Side-chain swaps in a minibinder against an Aminomonas paucivorans DNA polymerase beta domain protein region

The starting design was a 74-residue helical minibinder that rested its first two helices on the target, a DNA polymerase beta domain protein region from Aminomonas paucivorans. All structures were computed, and each binding outcome was a prediction drawn from them, not a measurement.

Target: MTGGALDGVASEGVIRGILEEVLKGSPVRVWLFGSRARGDARPLSDWDLFLQMPEGGAVPPDLLARLAEALEASVVPCFVDLVDGARASEGLREKVRKEGLLWRDW

Starting design: QSIYYNILYASLRYYLENPEAYDRRHKRRLVKVTRRLIRRLAEEEDAAIAAEFERLDDDDEVIEFALKYFERLQ

Modelled complex:
């Protein structure tokens, strides 16, 4: 499993734990997208997360900041990129619909 | 073996095998995460090691110390 490469499974667990803790009680749906969702990530690839509020609303800025801070303070060895779905292009939204993996429901 | 041990092992091993993959940004992240992991792993069992580790201020020294400490945990 960990034959000399960074183990994404361990990092996924840490990231998802932070999502649940910080977003507790918030109506934020989270999708993994990009290379880690496709399965073609390199060991140092970013984690790309798409955040979705009900009815296309923007993620509250203070909530987004708290989440970014918690991820930065974590032990995840790679960078985590957070995308507010309200600010995403239609192309990116379509990509998430086709390839995204749902990590957290409403 | 803890999830933190696994992350530390994988990170350090990949760095040893691929040092050229780490630009300035990634090396800083490696050092930052390594400090956090060593603190968690050493805090309860080896205060002297934790104190010595905290004195290090060079990134290469941090990585080298972490590799020695990792070998002790084996």
């Amino acid at each position: 499993m960990t034959g000399g490469a960074l183990d994404g499974v361990a990092s996924e667990g840490v990231i998802r734990g932070i999502l649940e803790e910080v977003l507790k009680g918030s109506p934020v749906r989270v999708w993994l997208f990009g290379s880690r969702a496709r399965g073609d990530a390199r060991p140092l690839s970013d984690w790309d997360l798409f955040l979705q509020m009900p009815e296309g609303g923007a993620v509250p800025p203070d909530l987004l900041a708290r989440l970014a801070e918690a991820l930065e303070a974590s032990v995840v060895p790679c960078f985590v990129d957070l995308v507010d779905g309200a600010r995403a292009s239609e192309g990116l939204r379509e990509k998430v619909r086709k390839e995204g993996l749902l990590w957290r429901d409403w | 073996q803890s999830i933190y041990y696994n992350i530390l092992y994988a990170s350090l091993r990949y760095y040893l095998e691929n040092p050229e993959a780490y630009d300035r940004r990634h090396k800083r992240r490696l050092v930052k995460v390594t400090r956090r992991l060593i603190r968690r792993l050493a805090e309860e069992e080896d205060a002297a090691i934790a104190a010595e580790f905290e004195r290090l201020d060079d990134d290469d020294e941090v990585i080298e110390f972490a590799l020695k400490y990792f070998e002790r945990l084996q």

Binder helix 1 lay across the target's Leu6, Ala10, Pro43, Leu44, Val75 and Pro77. Helix 2 covered target Leu44, Phe79 and the stretch from Glu72 to Val76, where it made hydrogen bonds and salt bridges. Each variant introduced swaps into the baseline, the best binder so far, and was compared with it.

(1) With p.Ile7Lys + p.Arg29Ile, predicted affinity decreased sharply. In helix 1, binder Ile7 had packed against target Ala10 and Pro77. In helix 2, Arg29 had formed a salt bridge with target Glu72 and hydrogen bonds to the backbone of Glu72, Ser74 and Val76. No reliable pose emerged, possibly because lysine put charge on a nonpolar patch while isoleucine could not supply those bonds.

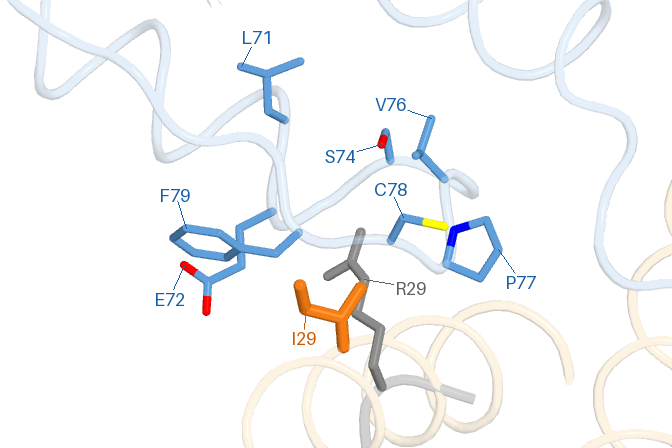
Binder p.Arg29Ile near target Glu72, Ser74 and Val76, with the old side chain gray, the new one orange and target residues blue. Only one of the repeated predictions is pictured each time, with dashes for its possible hydrogen bonds; some don't hold up in repeat predictions, and the text doesn't count them.

(2) The combination p.Tyr9Phe + p.Ser11Asn + p.Arg13His + p.Ala21Met was predicted to impair binding. Binder Asn11 packed more closely on target Pro77 than serine had, but Ile7 lost target Ala10, and position 9 lost a faint contact with target Thr2. His13 stayed off the target and Met21 only grazed it. The lost packing may have outweighed the gain.

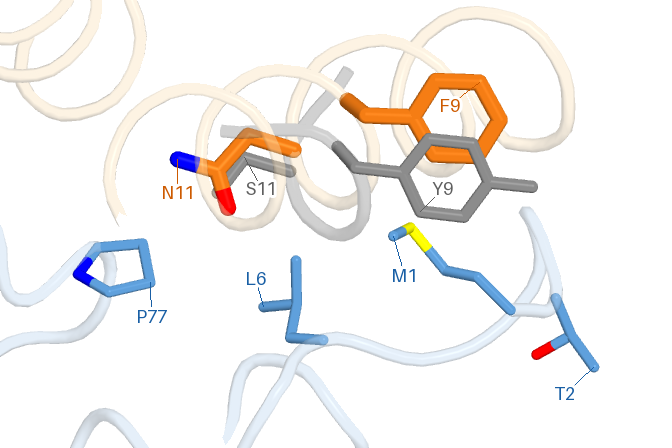
Binder p.Ser11Asn and p.Tyr9Phe with target Thr2, Leu6 and Pro77.

(3) For p.Ile3Leu + p.Arg13Ile + p.Arg25Val, the predicted effect was strongly negative. Binder Ile3 had rested on target Ala10 and Arg25, in helix 2, on target Phe79, while Arg13 had no stable contact. The complex could not be modeled confidently. Valine may have been too short to replace arginine against the aromatic ring.

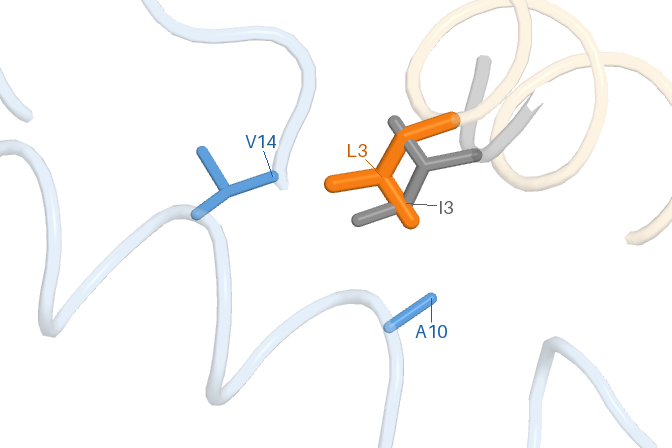
Binder p.Ile3Leu beside target Ala10 and Val14.

(4) After p.Ile7Met + p.Arg29Met + p.Arg36Phe, predicted affinity decreased. Binder Met7 additionally reached target Ser11 and Val75, Met29 packed on target Pro77 and Phe79, and Phe36 lay on target Val75. However, the salt bridge from position 29 and both arginines' backbone hydrogen bonds disappeared. Added packing and a new bond from binder Lys32 to the target Glu72 backbone apparently did not compensate.

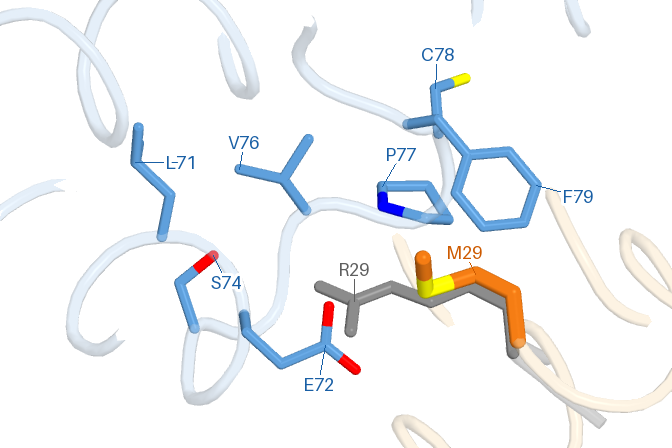
Binder p.Arg29Met with target Glu72, Pro77 and Phe79.

(5) The swaps p.Arg13Thr + p.Ala21Trp + p.Arg36Val were predicted to impair binding severely. Binder Arg36 had hydrogen-bonded to the target backbone from Glu72 to Ser74, loop residue Ala21 had brushed target Leu44, and Arg13 had no lasting contact. Without a dependable pose, the lost bonds could not be distinguished from other causes, such as tryptophan's bulk.

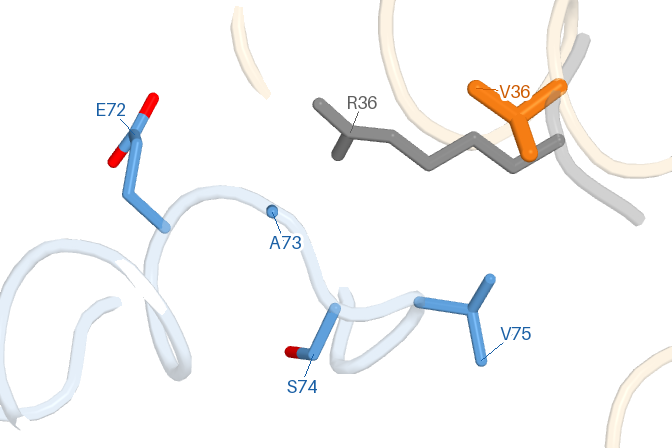
Binder p.Arg36Val opposite target Glu72, Ala73, Ser74 and Val75.

(6) Under p.Arg13Leu + p.Arg25His + p.Arg29Met, predicted affinity fell steeply, and the binder's placement became uncertain. Both binder arginines that had lain on target Phe79 were gone, along with Arg29's polar bonds. Met29 had been compatible with a pose in variant 4, so the accompanying swaps probably mattered too.

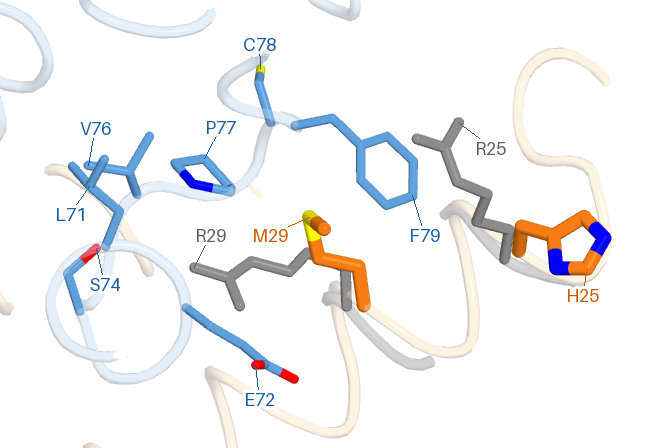
Binder p.Arg29Met and p.Arg25His with target Glu72, Val76 and Phe79.

(7) The pair p.Ala21Glu + p.His26Leu was predicted to improve binding. Binder Glu21 formed a salt bridge with target Arg42, where alanine had merely skimmed target Leu44. In helix 2, Leu26 kept histidine's contacts with target Leu44 and Phe79, and its nonpolar side chain plausibly suited them better. Both swaps entered the baseline.

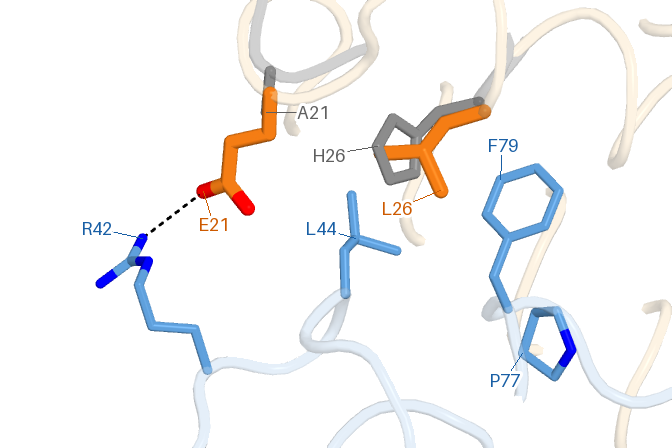
Binder p.His26Leu and p.Ala21Glu with target Arg42, Leu44 and Phe79.

(8) With p.Tyr14Phe + p.Glu21Tyr, the predicted effect was negative. Binder Phe14, in helix 1, preserved the packing on target Leu6, Pro43 and Leu44, but Tyr21 gave up the salt bridge to target Arg42. Losing that charge pair or the Tyr14 hydroxyl may have been responsible, despite new contacts from binder Leu26 and Arg29 to target Cys78.

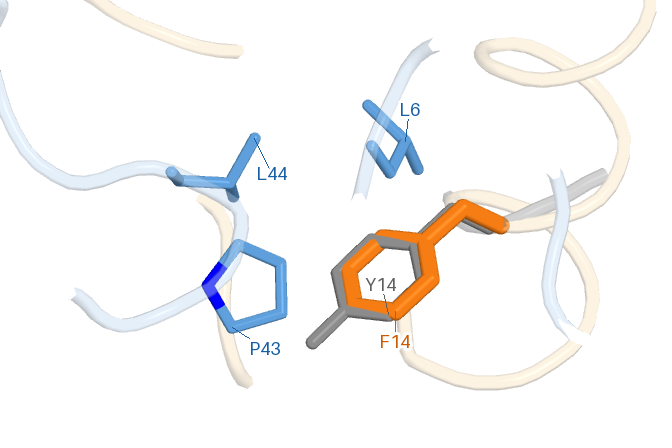
Binder p.Tyr14Phe against target Leu6, Pro43 and Leu44.

(9) Introducing p.Ser11Lys + p.Tyr14Phe + p.Arg25Asn greatly decreased predicted affinity and left no trustworthy pose. Binder Phe14 had retained its packing in variant 8, so likelier causes were a long, charged Lys11 beside target Pro77 or the loss of Arg25 from target Phe79.

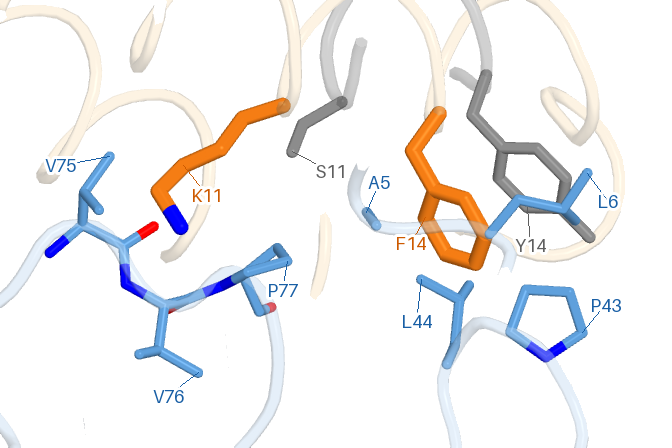
Binder p.Tyr14Phe and p.Ser11Lys, overlaid on the baseline pose, with target Leu6, Leu44 and Pro77.

(10) For p.Tyr4Asp + p.Ser11Ala + p.Leu12Val, all in helix 1, predicted affinity increased. Binder Asp4 kept target Val75 but lost tyrosine's contact with target Val14. Ala11 packed on target Pro77, which serine had hardly reached, and position 12 remained off the interface. Binder Ile7 gained target Val14 and Pro77, and Leu8 gained Val75 as Leu37 lost it. Smaller side chains may have let the helix settle closer. All three swaps were carried forward.

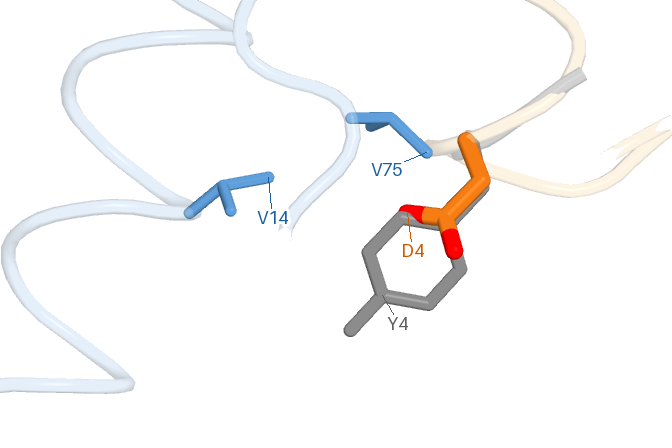
Binder p.Tyr4Asp near target Val14 and Val75.

(11) The set p.Leu8Val + p.Tyr22Phe + p.Ala50Tyr had a positive predicted effect. Binder Val8 still packed on target Val75, loop residue Phe22 still met target Leu44, and position 50, in helix 3, stayed clear of the target. These unchanged contacts did not explain the gain. This variant became the baseline.

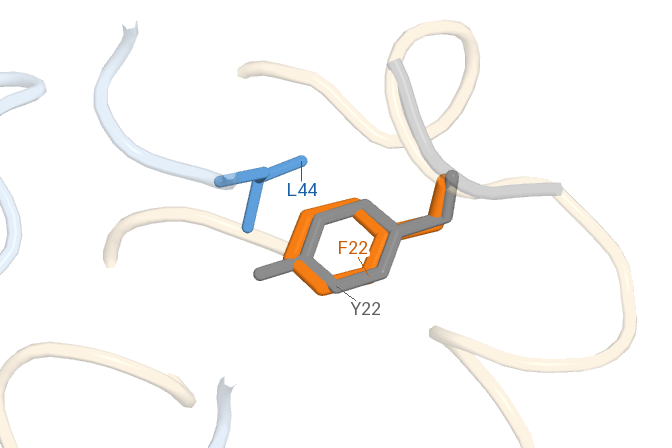
Binder p.Tyr22Phe beside target Leu44.

(12) Together, p.Ala10Asn + p.Arg36Ile + p.Ile38Met + p.Glu52Ala were predicted to improve binding. Binder Asn10 packed on target Ala5, which alanine had only brushed. Ile36 traded arginine's backbone hydrogen bonds for packing on target Val75 as well as Ala73, and binder Lys32 and Val33 gained packing on target Glu72 and Pro77, respectively. Positions 38 and 52 made no steady contact. Arg36's bonds thus appeared dispensable in this setting, although variants with Phe36 or Val36 had fared worse. All four swaps were retained.

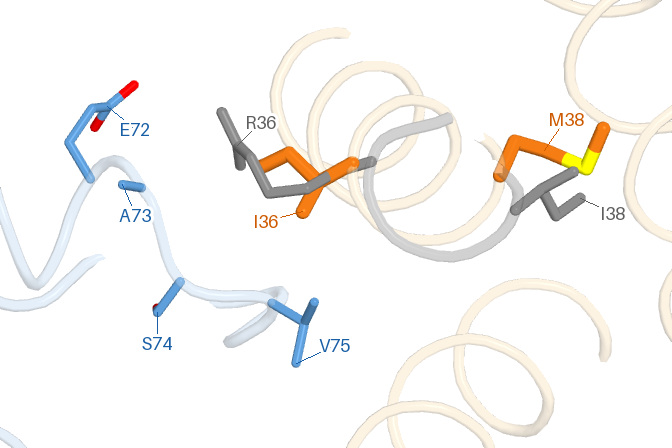
Binder p.Arg36Ile and p.Ile38Met with target Glu72, Ala73, Ser74 and Val75.

(13) With p.Ile3Val + p.Ile7Leu + p.Glu17Lys + p.Lys32Ser, predicted affinity was essentially unchanged. Binder Leu7 exchanged target Pro77 for Ser11 and Val14, while positions 3 and 17 remained peripheral. Ser32 lost the salt bridge to target Glu72, and binder Arg40 gained a hydrogen bond to the target Ala73 backbone. Gains and losses may have canceled, and the baseline stood.

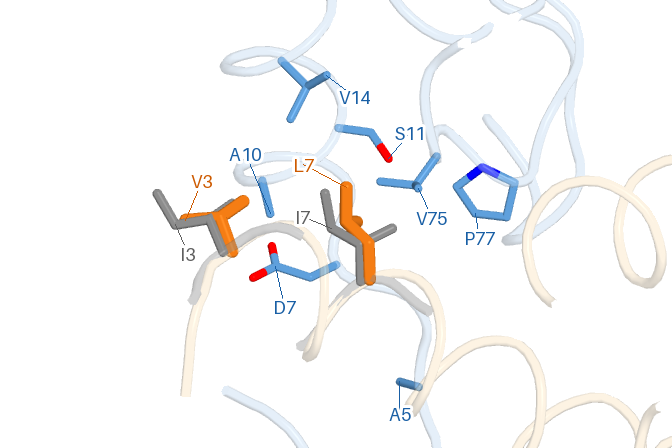
Binder p.Ile7Leu and p.Ile3Val with target Ala10, Ser11, Val14 and Pro77.

(14) The swaps p.Asp4Tyr + p.Tyr14Gly + p.Asn18His + p.Glu21Phe had a large negative predicted effect, with no convincing pose. Glycine removed the binder ring that had covered target Thr2, Leu6, Pro43 and Leu44, and may also have destabilized helix 1. Tyr4 returned opposite target Val75. Binder Asn18 had no stable contact, and Glu21 by then only grazed target Leu44.

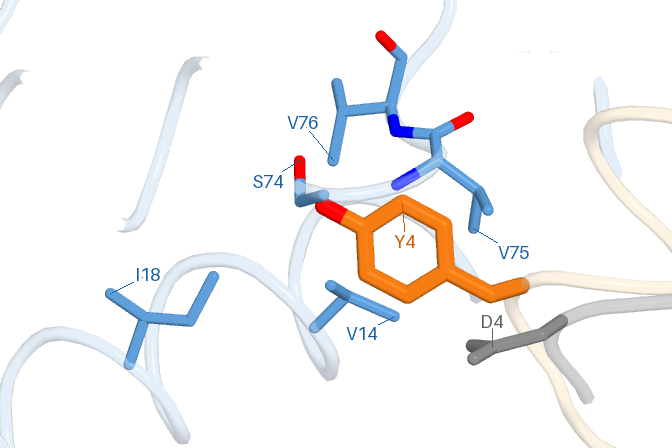
Binder p.Asp4Tyr, superimposed on the baseline pose, near target Val14 and Val75.

(15) Following p.Asn10Met + p.Tyr14Trp + p.Arg25Ile, predicted affinity decreased markedly and the pose was unresolved. Binder Asn10 had packed on target Ala5, and Arg25 had by then added a salt bridge with target Asp46 to its Phe79 contact. Isoleucine could not pair with that charge, and tryptophan may have been too large for Tyr14's site.

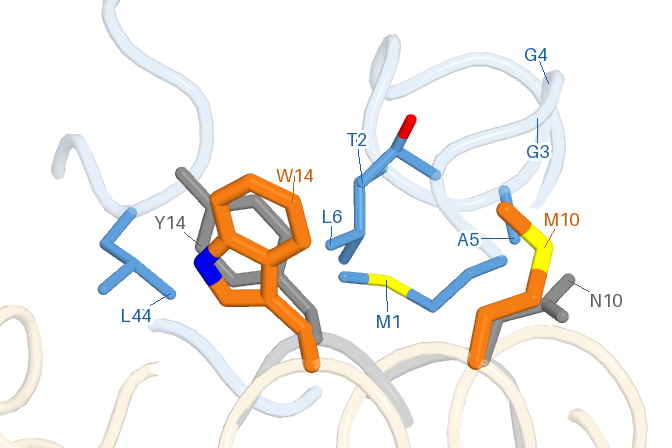
Binder p.Tyr14Trp and p.Asn10Met, placed on the baseline pose, with target Thr2, Ala5, Leu6 and Leu44.

(16) Combining p.Tyr14Trp + p.Arg29Phe + p.Val33Ser was predicted to impair binding greatly, and no credible complex formed in the model. Binder Phe29 could not reproduce arginine's bonds to the target backbone, which by then included Leu71. Ser33 placed a polar group where valine had met target Val75 and Pro77. Either change, or the bulkier Trp14, could have contributed.

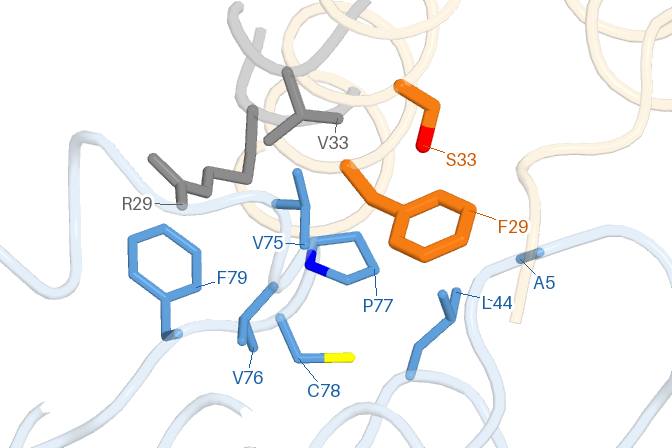
Binder p.Arg29Phe and p.Val33Ser with target Val75, Val76, Pro77 and Phe79.

(17) For p.Asn6Asp + p.Tyr14Arg + p.Glu17Ala, the predicted effect was negative. Binder Arg14 retained target Pro43 but lost Thr2, Leu6 and Leu44, suggesting that a flexible, charged chain covered this largely nonpolar patch poorly. Position 6 lost a faint contact with target Ala5, and position 17 remained uninvolved.

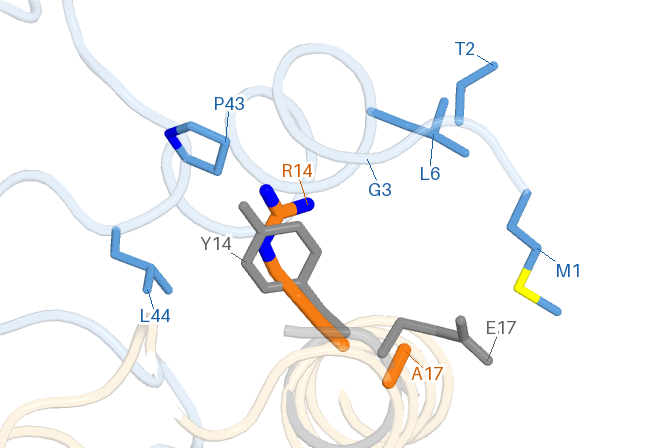
Binder p.Tyr14Arg and p.Glu17Ala with target Thr2, Leu6, Pro43 and Leu44.

The best design was variant 12, which also carried the swaps of variants 7, 10 and 11. Its interface was modeled confidently, and its predicted binding was far better than the starting design's.

Final design: QSIDYNIVYNAVRYYLENPEEFDRRLKRRLVKVTRILMRRLAEEEDAAIYAAFERLDDDDEVIEFALKYFERLQ

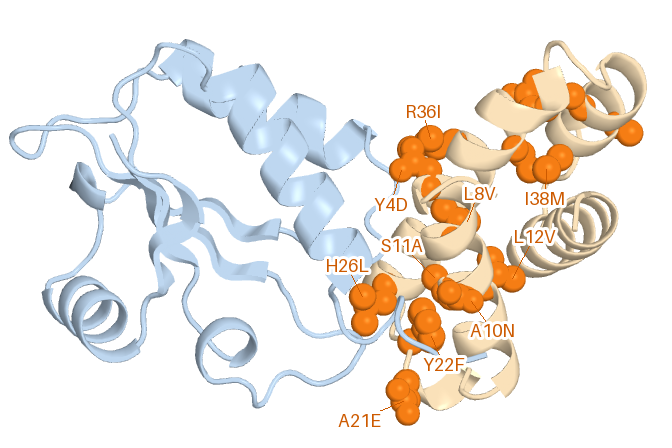
The final complex, with the target pale blue, the binder pale orange and side chains that differ from the start as orange spheres.

No swap was tested alone, so preferences at single positions remained inferences. The predictions favored a largely nonpolar binder face anchored by Arg29, which bonded to the target backbone at Leu71, Glu72, Ser74 and Val76 and paired with the Glu72 side chain. They also favored binder Arg25 against target Phe79 and Asp46, and Tyr14 over target Thr2, Leu6, Pro43 and Leu44. Around these, they favored aliphatic binder residues at 7, 8, 33 and 36 against target Val75, a small Ala11 on Pro77, and hydrophobic Phe22 and Leu26 on Leu44. Binder Asp4 and Asn10 fitted the edge, while the salt bridges from Glu21 and Lys32 appeared less essential. The changes to avoid were replacing binder Tyr14, Arg25 or Arg29, which lowered predicted affinity in every variant that did so, and probably placing lysine at 7 or 11, facing the target's nonpolar surface.